Changing a minibinder against an archaeal winged helix protein

The target is an ArnR1-like winged helix-turn-helix domain-containing protein from Archaea: MMKKTSHTDINSTTGRRNKYEIWAQILDLCSREPSHLSRILQKIRLKTSLCKEYLLFLLERNLLETIEKENDRGISYQTTLRGKEALNEFFNLITKFFTPKKKFSRSSI

The starting binder has 76 residues: MSREERRRELRKSFRGYMDFLEQMAEAVEEELEERAEEADEEEREELREQYRDFERAFDRFKRREFAAFLAELAAL

A model of the two together, with the target as the first chain:
């Protein structure tokens, strides 16, 4: 089921984007404004179970935090100060030292 | 919140941050390994140089972050 062979790149959500690209996308989205799971799923286009795994990973490492508003039963995710620092500097390092390649291009083109 | 509690929280937060940074570096290494599998010998050499440059910059970044952490800790 989640068995990945070298020939299953056709199941391409992670094959198009490296893990750090997905981390950066989540941190960027949630740094702009606190976001519910549904908004994150819509913008990042991940399966729900995989998205929750990424969110838990970031929460456990204090890059992301949850917010509950008094009149809002939904949980919002917000990028922490550490998450913003990581996003800004580490993303700059990656883009500075690696030439763009077509595999990193957005598939919508 | 007491000063000691703030120091404990700062250390915990920084530990999580450093762990995340190491995970990001591992993801970069994985990406370069994938590119190397599809690369000829000249392209592999270029990837090695890019990785060495990344490693040096990443080490500098970690040192700056640790220094900033120590300054933040001392200011509590």
């Amino acid at each position: 089921m989640m068995k990945k062979t070298s020939h299953t790149d056709i199941n391409s959500t992670t094959g198009r984007r490296n893990k750090y690209e997905i981390w950066a996308q989540i941190l960027d989205l949630c740094s702009r404004e606190p976001s519910h799971l549904s908004r994150i799923l819509q913008k990042i286009r991940l399966k729900t179970s995989l998205c929750k795994e990424y969110l838990l990973f970031l929460l456990e490492r204090n890059l992301l935090e949850t917010i509950e508003k008094e009149n809002d039963r939904g949980i919002s995710y917000q990028t922490t100060l550490r998450g913003k620092e990581a996003l800004n500097e580490f993303f700059n390092l990656i883009t500075k030292f690696f030439t763009p390649k077509k595999k990193f291009s957005r598939s919508s083109i | 919140m007491s000063r000691e509690e703030r120091r404990r929280e700062l250390r915990k937060s920084f530990r999580g941050y450093m762990d995340f940074l190491e995970q990001m570096a591992e993801a970069v290494e994985e990406e370069l390994e994938e590119r190397a599998e599809e690369a000829d010998e000249e392209e592999r050499e270029e990837l090695r140089e890019q990785y060495r440059d990344f490693e040096r910059a990443f080490d500098r970044f970690k040192r700056r972050e640790f220094a900033a952490f120590l300054a933040e800790l001392a200011a509590l």

The site is mostly helical. The target's Y20, W23, F57, L63, F90, L93, F97 and F98 form a hydrophobic surface, flanked by its charged K19, R61, R82, E85 and E89. The binder's first helix supplies the contacts from positions 17 to 35, and its second helix lies along target E89, L93 and F97. All structures and binding effects here are computed estimates that await experimental testing. Each design is compared with the parent sequence, the best so far, and changed positions always belong to the binder.

The first design changes F to Y at position 14 and F to Q at position 54, and is predicted to be severely damaging. In the parent sequence, F14 only grazes target R82, while F54 rests against target L93 and F98. The new binder cannot be placed reliably, but polar glutamine seems a poor substitute for a ring among those hydrophobic residues.

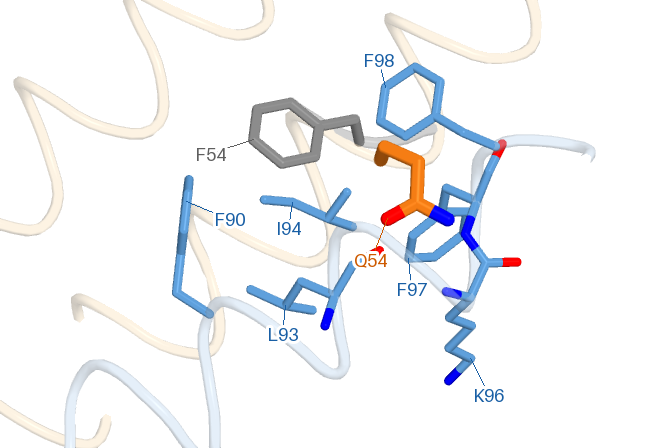
F to Q at position 54, overlaid on the parent pose, with the old side chain gray, the new one orange and target residues, including L93, F97 and F98, blue. These views use one predicted model apiece and draw its polar contacts as dashes; some don't hold up in repeat predictions, and the text doesn't count them.

Changing D to H at position 19 and F to Y at position 58 gives a large predicted loss. Binder D19 forms a salt bridge with target R61, and F58 touches target L93. No dependable model of the new complex emerges. Removing the negative charge could be costly, as could bringing a hydroxyl up to a leucine.

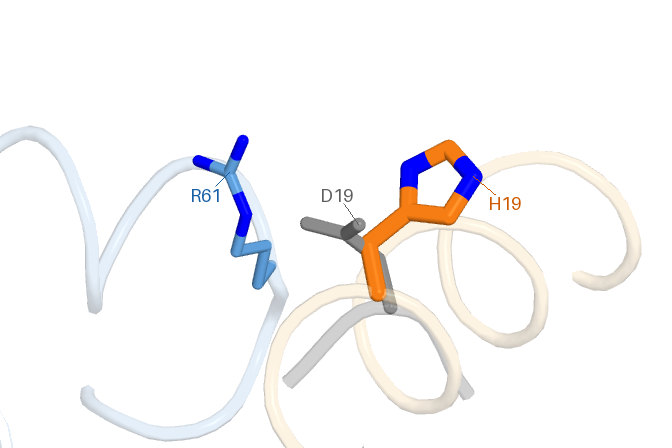
D to H at position 19, beside target R61.

Next come F to Y at position 14, A to L at position 27 and F to H at position 69, together predicted to be damaging. Both phenylalanines are marginal contacts, whereas binder A27 sits against target K19 and Y20 and makes a backbone hydrogen bond with target N18. Leucine may fit poorly there, though the new arrangement is too uncertain to tell.

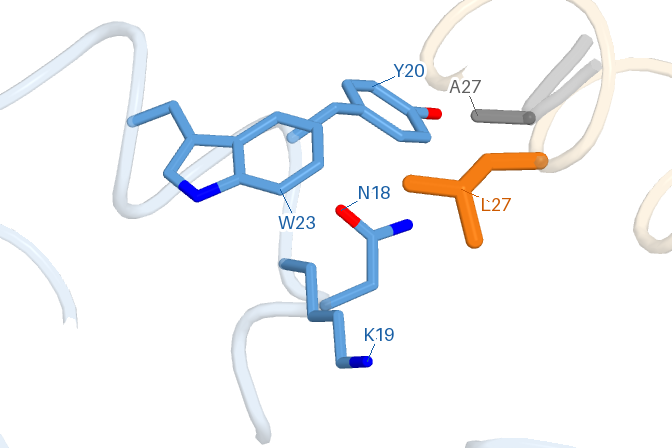
A to L at position 27, with target N18, K19, Y20 and W23.

A design with S to Y at position 13, F to W at position 20 and M to V at position 24 brings a predicted loss. Binder S13 is peripheral, but F20 nestles among target W23, F57, L58, R61, L63 and A86, and M24 meets target F90. The new contacts are unresolved. Tryptophan may overfill the pocket, and valine is short and less suited to helices.

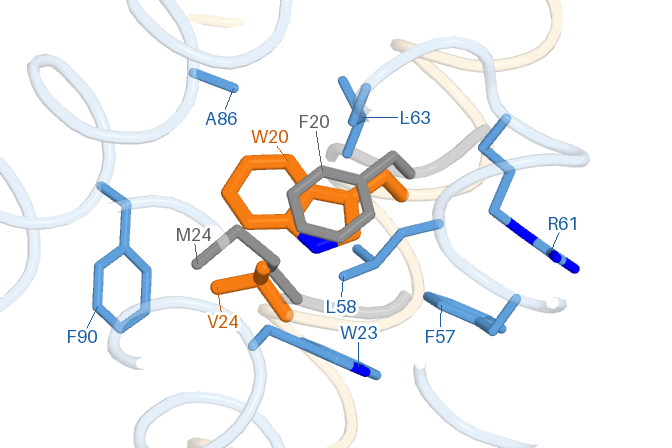
F to W at position 20 and M to V at position 24, near target W23, F57 and F90.

Changing M to L at position 24 and A to E at position 27 is predicted to be advantageous. L24 keeps the contact with target F90 and adds target Y20. E27 stays against target K19 and Y20 and reaches W23, although the hydrogen bond to N18 is gone. Broader aromatic coverage and an acid near a lysine could both help. Both changes are carried forward in the new parent sequence.

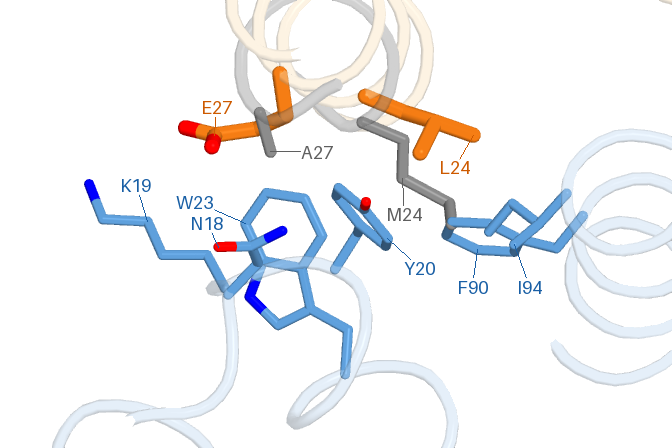
M to L at position 24 and A to E at position 27, with target K19, Y20, W23 and F90.

From this parent sequence, L to V at position 24 with R to M at position 35 produces a large predicted loss. Binder L24 spans target Y20 and F90, and R35 leans on target F98. As with the earlier valine at 24, no trustworthy pose results. This suggests valine lacks the reach, although neither design tests it alone.

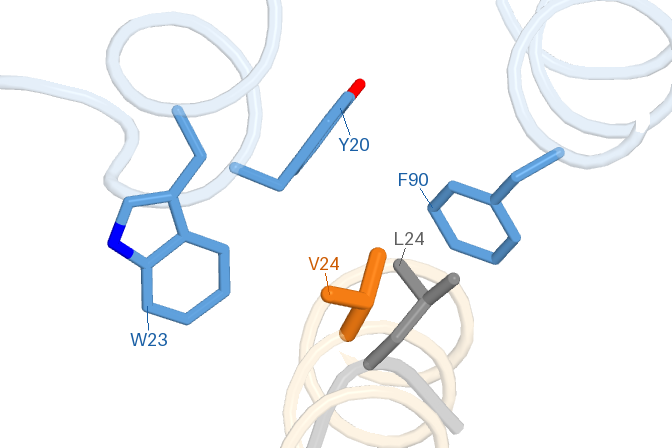
L to V at position 24, facing target Y20, W23 and F90.

The combination of L to V at position 10, Q to E at position 23 and L to Q at position 32 is predicted to be strongly damaging. Position 10 has little contact to lose, but Q32 gives up leucine's packing against target F98. E23 still touches target F57, while binder D19 loses its salt bridge to target R61, perhaps disturbed by a second acid one helical turn away.

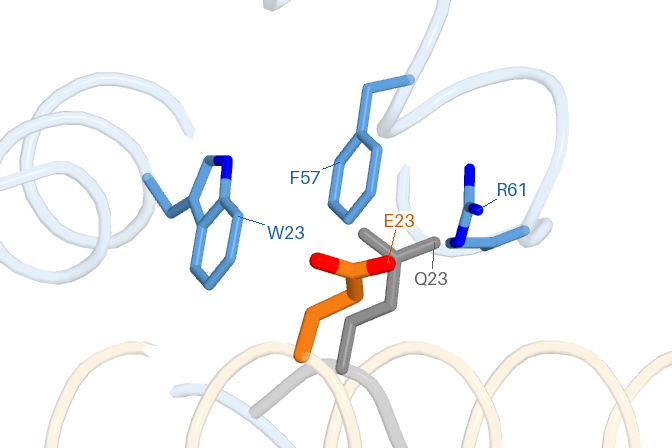
Q to E at position 23, near target W23, F57 and R61.

With F to A at position 20, L to M at position 24 and R to T at position 35, the predicted loss is large. A20 retains target R61 and L63 but no longer reaches W23, F57, L58 or F90. M24 meets target W23 and F90, and T35 loses target F98, which binder Q50 now touches. The emptied pocket is the likeliest cause, since a methyl group cannot fill the space of a ring.

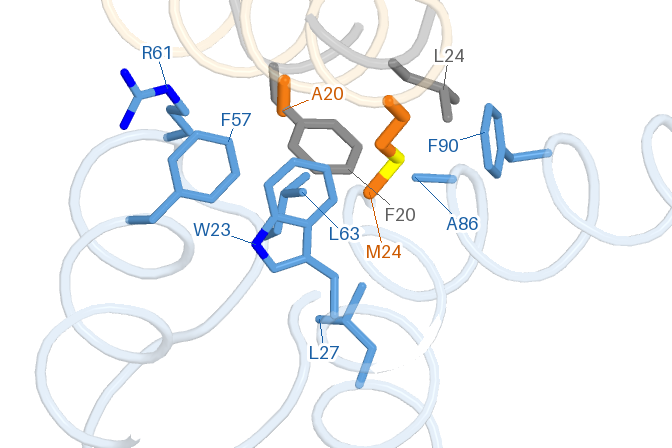
F to A at position 20 and L to M at position 24, with target W23, F57, R61, L63 and F90.

Another design changes R to G at position 35, Q to R at position 50 and F to Q at position 54, and is predicted to be very damaging. In the parent sequence these residues together cover target L93, F97 and F98, and their replacements cannot be located with confidence. Glycine may loosen the first helix, and a second large loss with Q54 hints that this position needs a hydrophobic side chain.

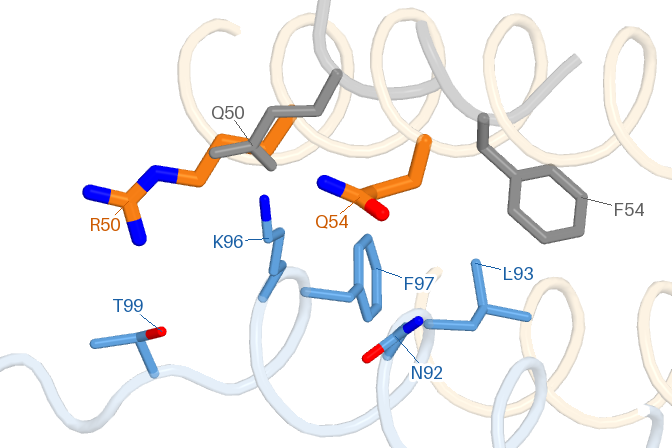
Q to R at position 50 and F to Q at position 54, near target L93, K96 and F97.

Changing Q to A at position 23, L to M at position 24 and Q to A at position 50 leads to a predicted loss. A23 and M24 keep their partners and add target W23, but A50 scarcely reaches target F97, and binder Y17 leaves target L63. Thinner coverage of F97 may outweigh the added contacts.

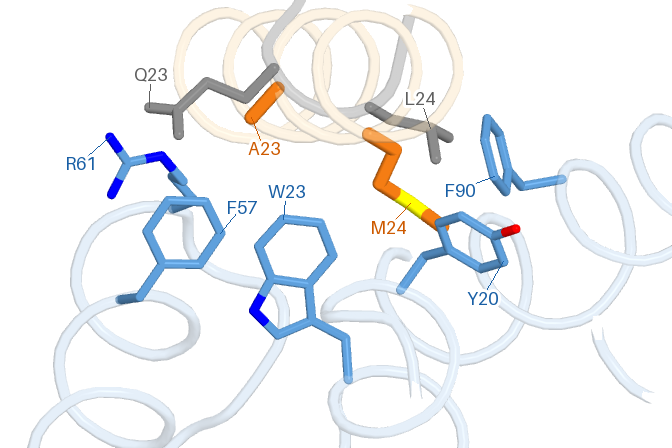
Q to A at position 23 and L to M at position 24, with target Y20, W23, F57 and F90.

Together, E to H at position 31, Q to S at position 50 and Y to K at position 51 are predicted to be damaging. H31 keeps the contact with target F98, and position 51 has no stable partner before or after. The shorter S50 only brushes target F97, and binder R64 loses its salt bridge with target E89. Either could contribute.

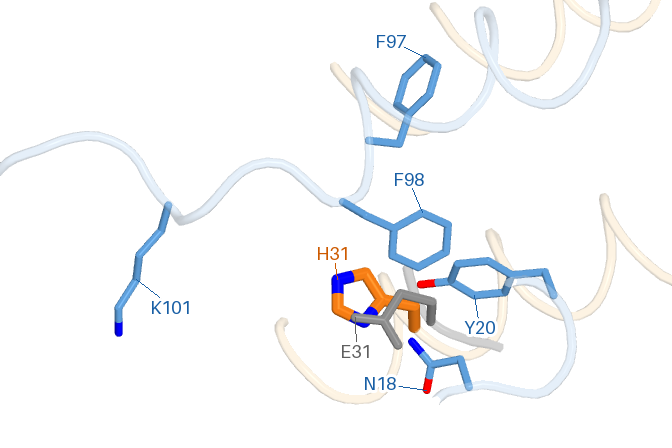
E to H at position 31, near target Y20, F98 and K101.

For E to L at position 27, Q to E at position 50 and R to F at position 64, the outcome is a large predicted loss. The binder's placement becomes uncertain, so only the old contacts offer clues. The changes remove the acid beside target K19 and the base paired with target E89, leaving hydrophobic groups that probably suit those charges poorly.

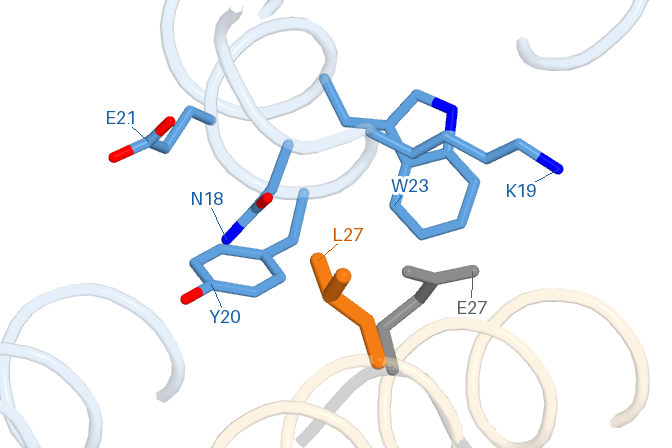
E to L at position 27, overlaid on the parent pose, with target K19, Y20 and W23.

A design carrying E to S at position 27, Q to A at position 50 and Y to R at position 51 is predicted to be highly damaging. S27 keeps target Y20 but loses K19 and W23, A50 hardly touches target F97, and R51 finds no lasting partner. The whole binder shifts, possibly because side chains on both helices shorten at once.

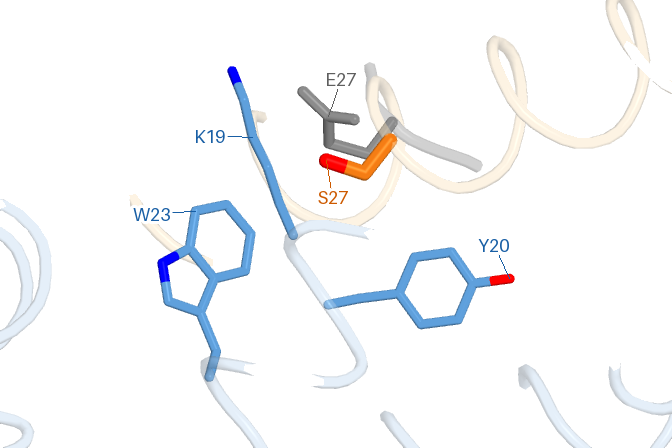
E to S at position 27, beside target K19, Y20 and W23.

Pairing Q to H at position 23 with E to L at position 31 gives a predicted loss. H23 keeps target F57 and adds target W23, while position 31 trades target F98 for Y20. These contacts do not clearly explain the result.

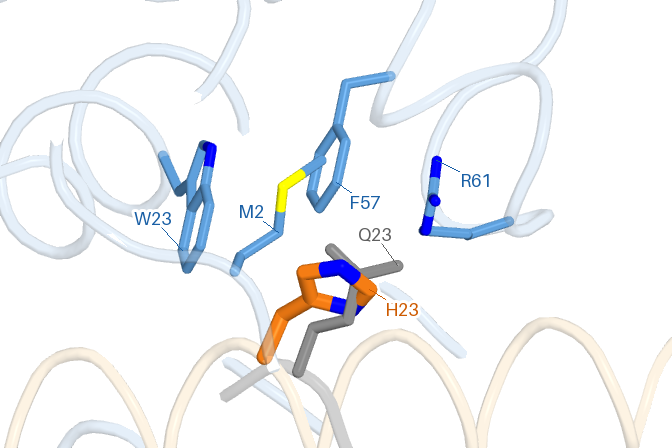
Q to H at position 23, with target W23, F57 and R61.

On the second helix, Q to V at position 50, Y to S at position 51 and A to I at position 57 are predicted to be damaging. V50 still meets target F97, S51 stays off the interface, and I57 reaches F97 where alanine only skimmed target L93. The local packing shows no obvious fault, so the cost may lie in the helix, which valine and serine tend to weaken.

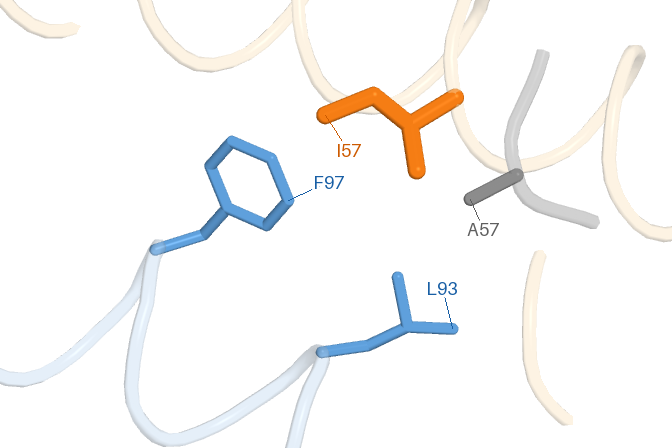
A to I at position 57, next to target L93 and F97.

Changing L to M at position 24 and F to L at position 61 is predicted to be tolerated, with essentially no change, and the parent sequence stays. M24 holds target F90 but loses Y20, and L61 lies against target E89 as phenylalanine did. Both positions seem to accept another sizeable hydrophobic residue. Binder Y17 loses target L63 here too, so that contact alone probably does not explain earlier losses.

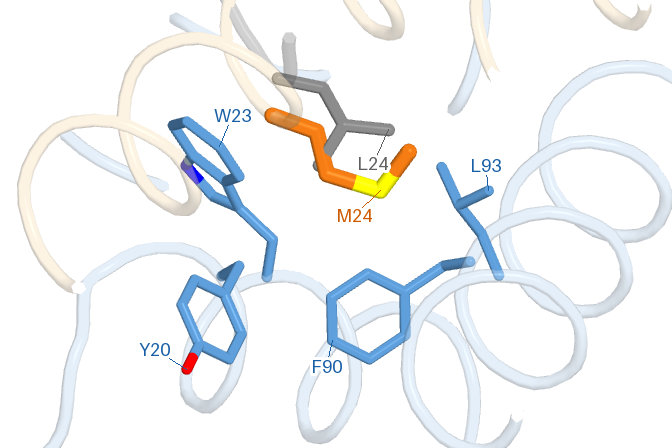
L to M at position 24, with target Y20, W23, F90 and L93.

Combining L to F at position 21, Q to H at position 23 and E to L at position 31 gives a large predicted gain. L21 has no consistent contact, whereas F21 lies against target A86, E89, F90 and L93. H23 stays on target F57, L31 only grazes target N18 and Y20, and binder L24 gains target I94. The changes at 23 and 31 gave a predicted loss by themselves, so F21 makes the difference, probably by filling hydrophobic space that leucine leaves open. All three changes are kept.

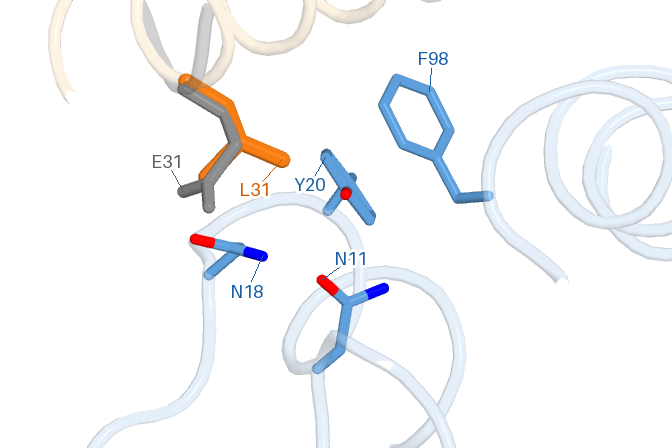
E to L at position 31, with the old binder overlaid on the new pose, near target N18, Y20 and F98.

This design is the best overall and a large predicted gain over the start. It carries F21, H23, L24, E27 and L31: MSREERRRELRKSFRGYMDFFEHLAEEVEELLEERAEEADEEEREELREQYRDFERAFDRFKRREFAAFLAELAAL

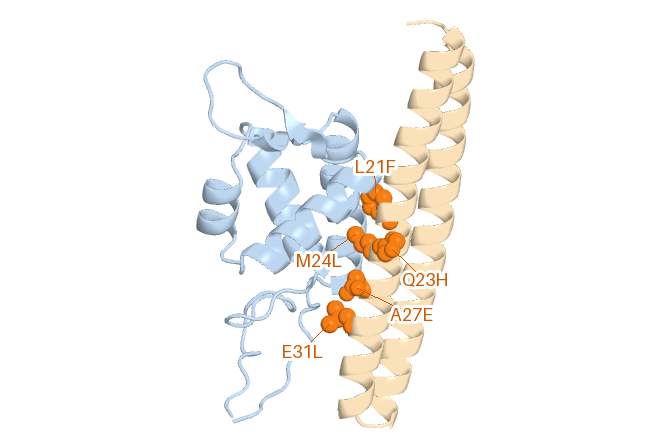
The final complex, with the target pale blue, the binder pale orange and side chains that differ from the start as orange spheres.

The predictions favor a binder with large hydrophobic residues at the center of its first helix. F20 fills the pocket by target W23, F57 and L63, F21 covers target A86, F90 and L93, and Y17 packs alongside. Position 24 suits leucine, with methionine apparently tolerated. Further along, binder V28 and L32 cover target F98, while F54 and Q50 engage target F97, the glutamine through a hydrogen bond to its backbone. At the rim, the favored model pairs opposite charges: binder D19 with target R61, E27 with target K19, and R64 with target E89. Binder H23 and L31 have no demonstrated benefit of their own.

Because the changes come in groups, the warnings are inferences. The predictions lean against alanine or tryptophan at position 20, valine at 24, glutamine at 32 or 54, shorter side chains at 50, and removing the charges at 19, 27 or 64.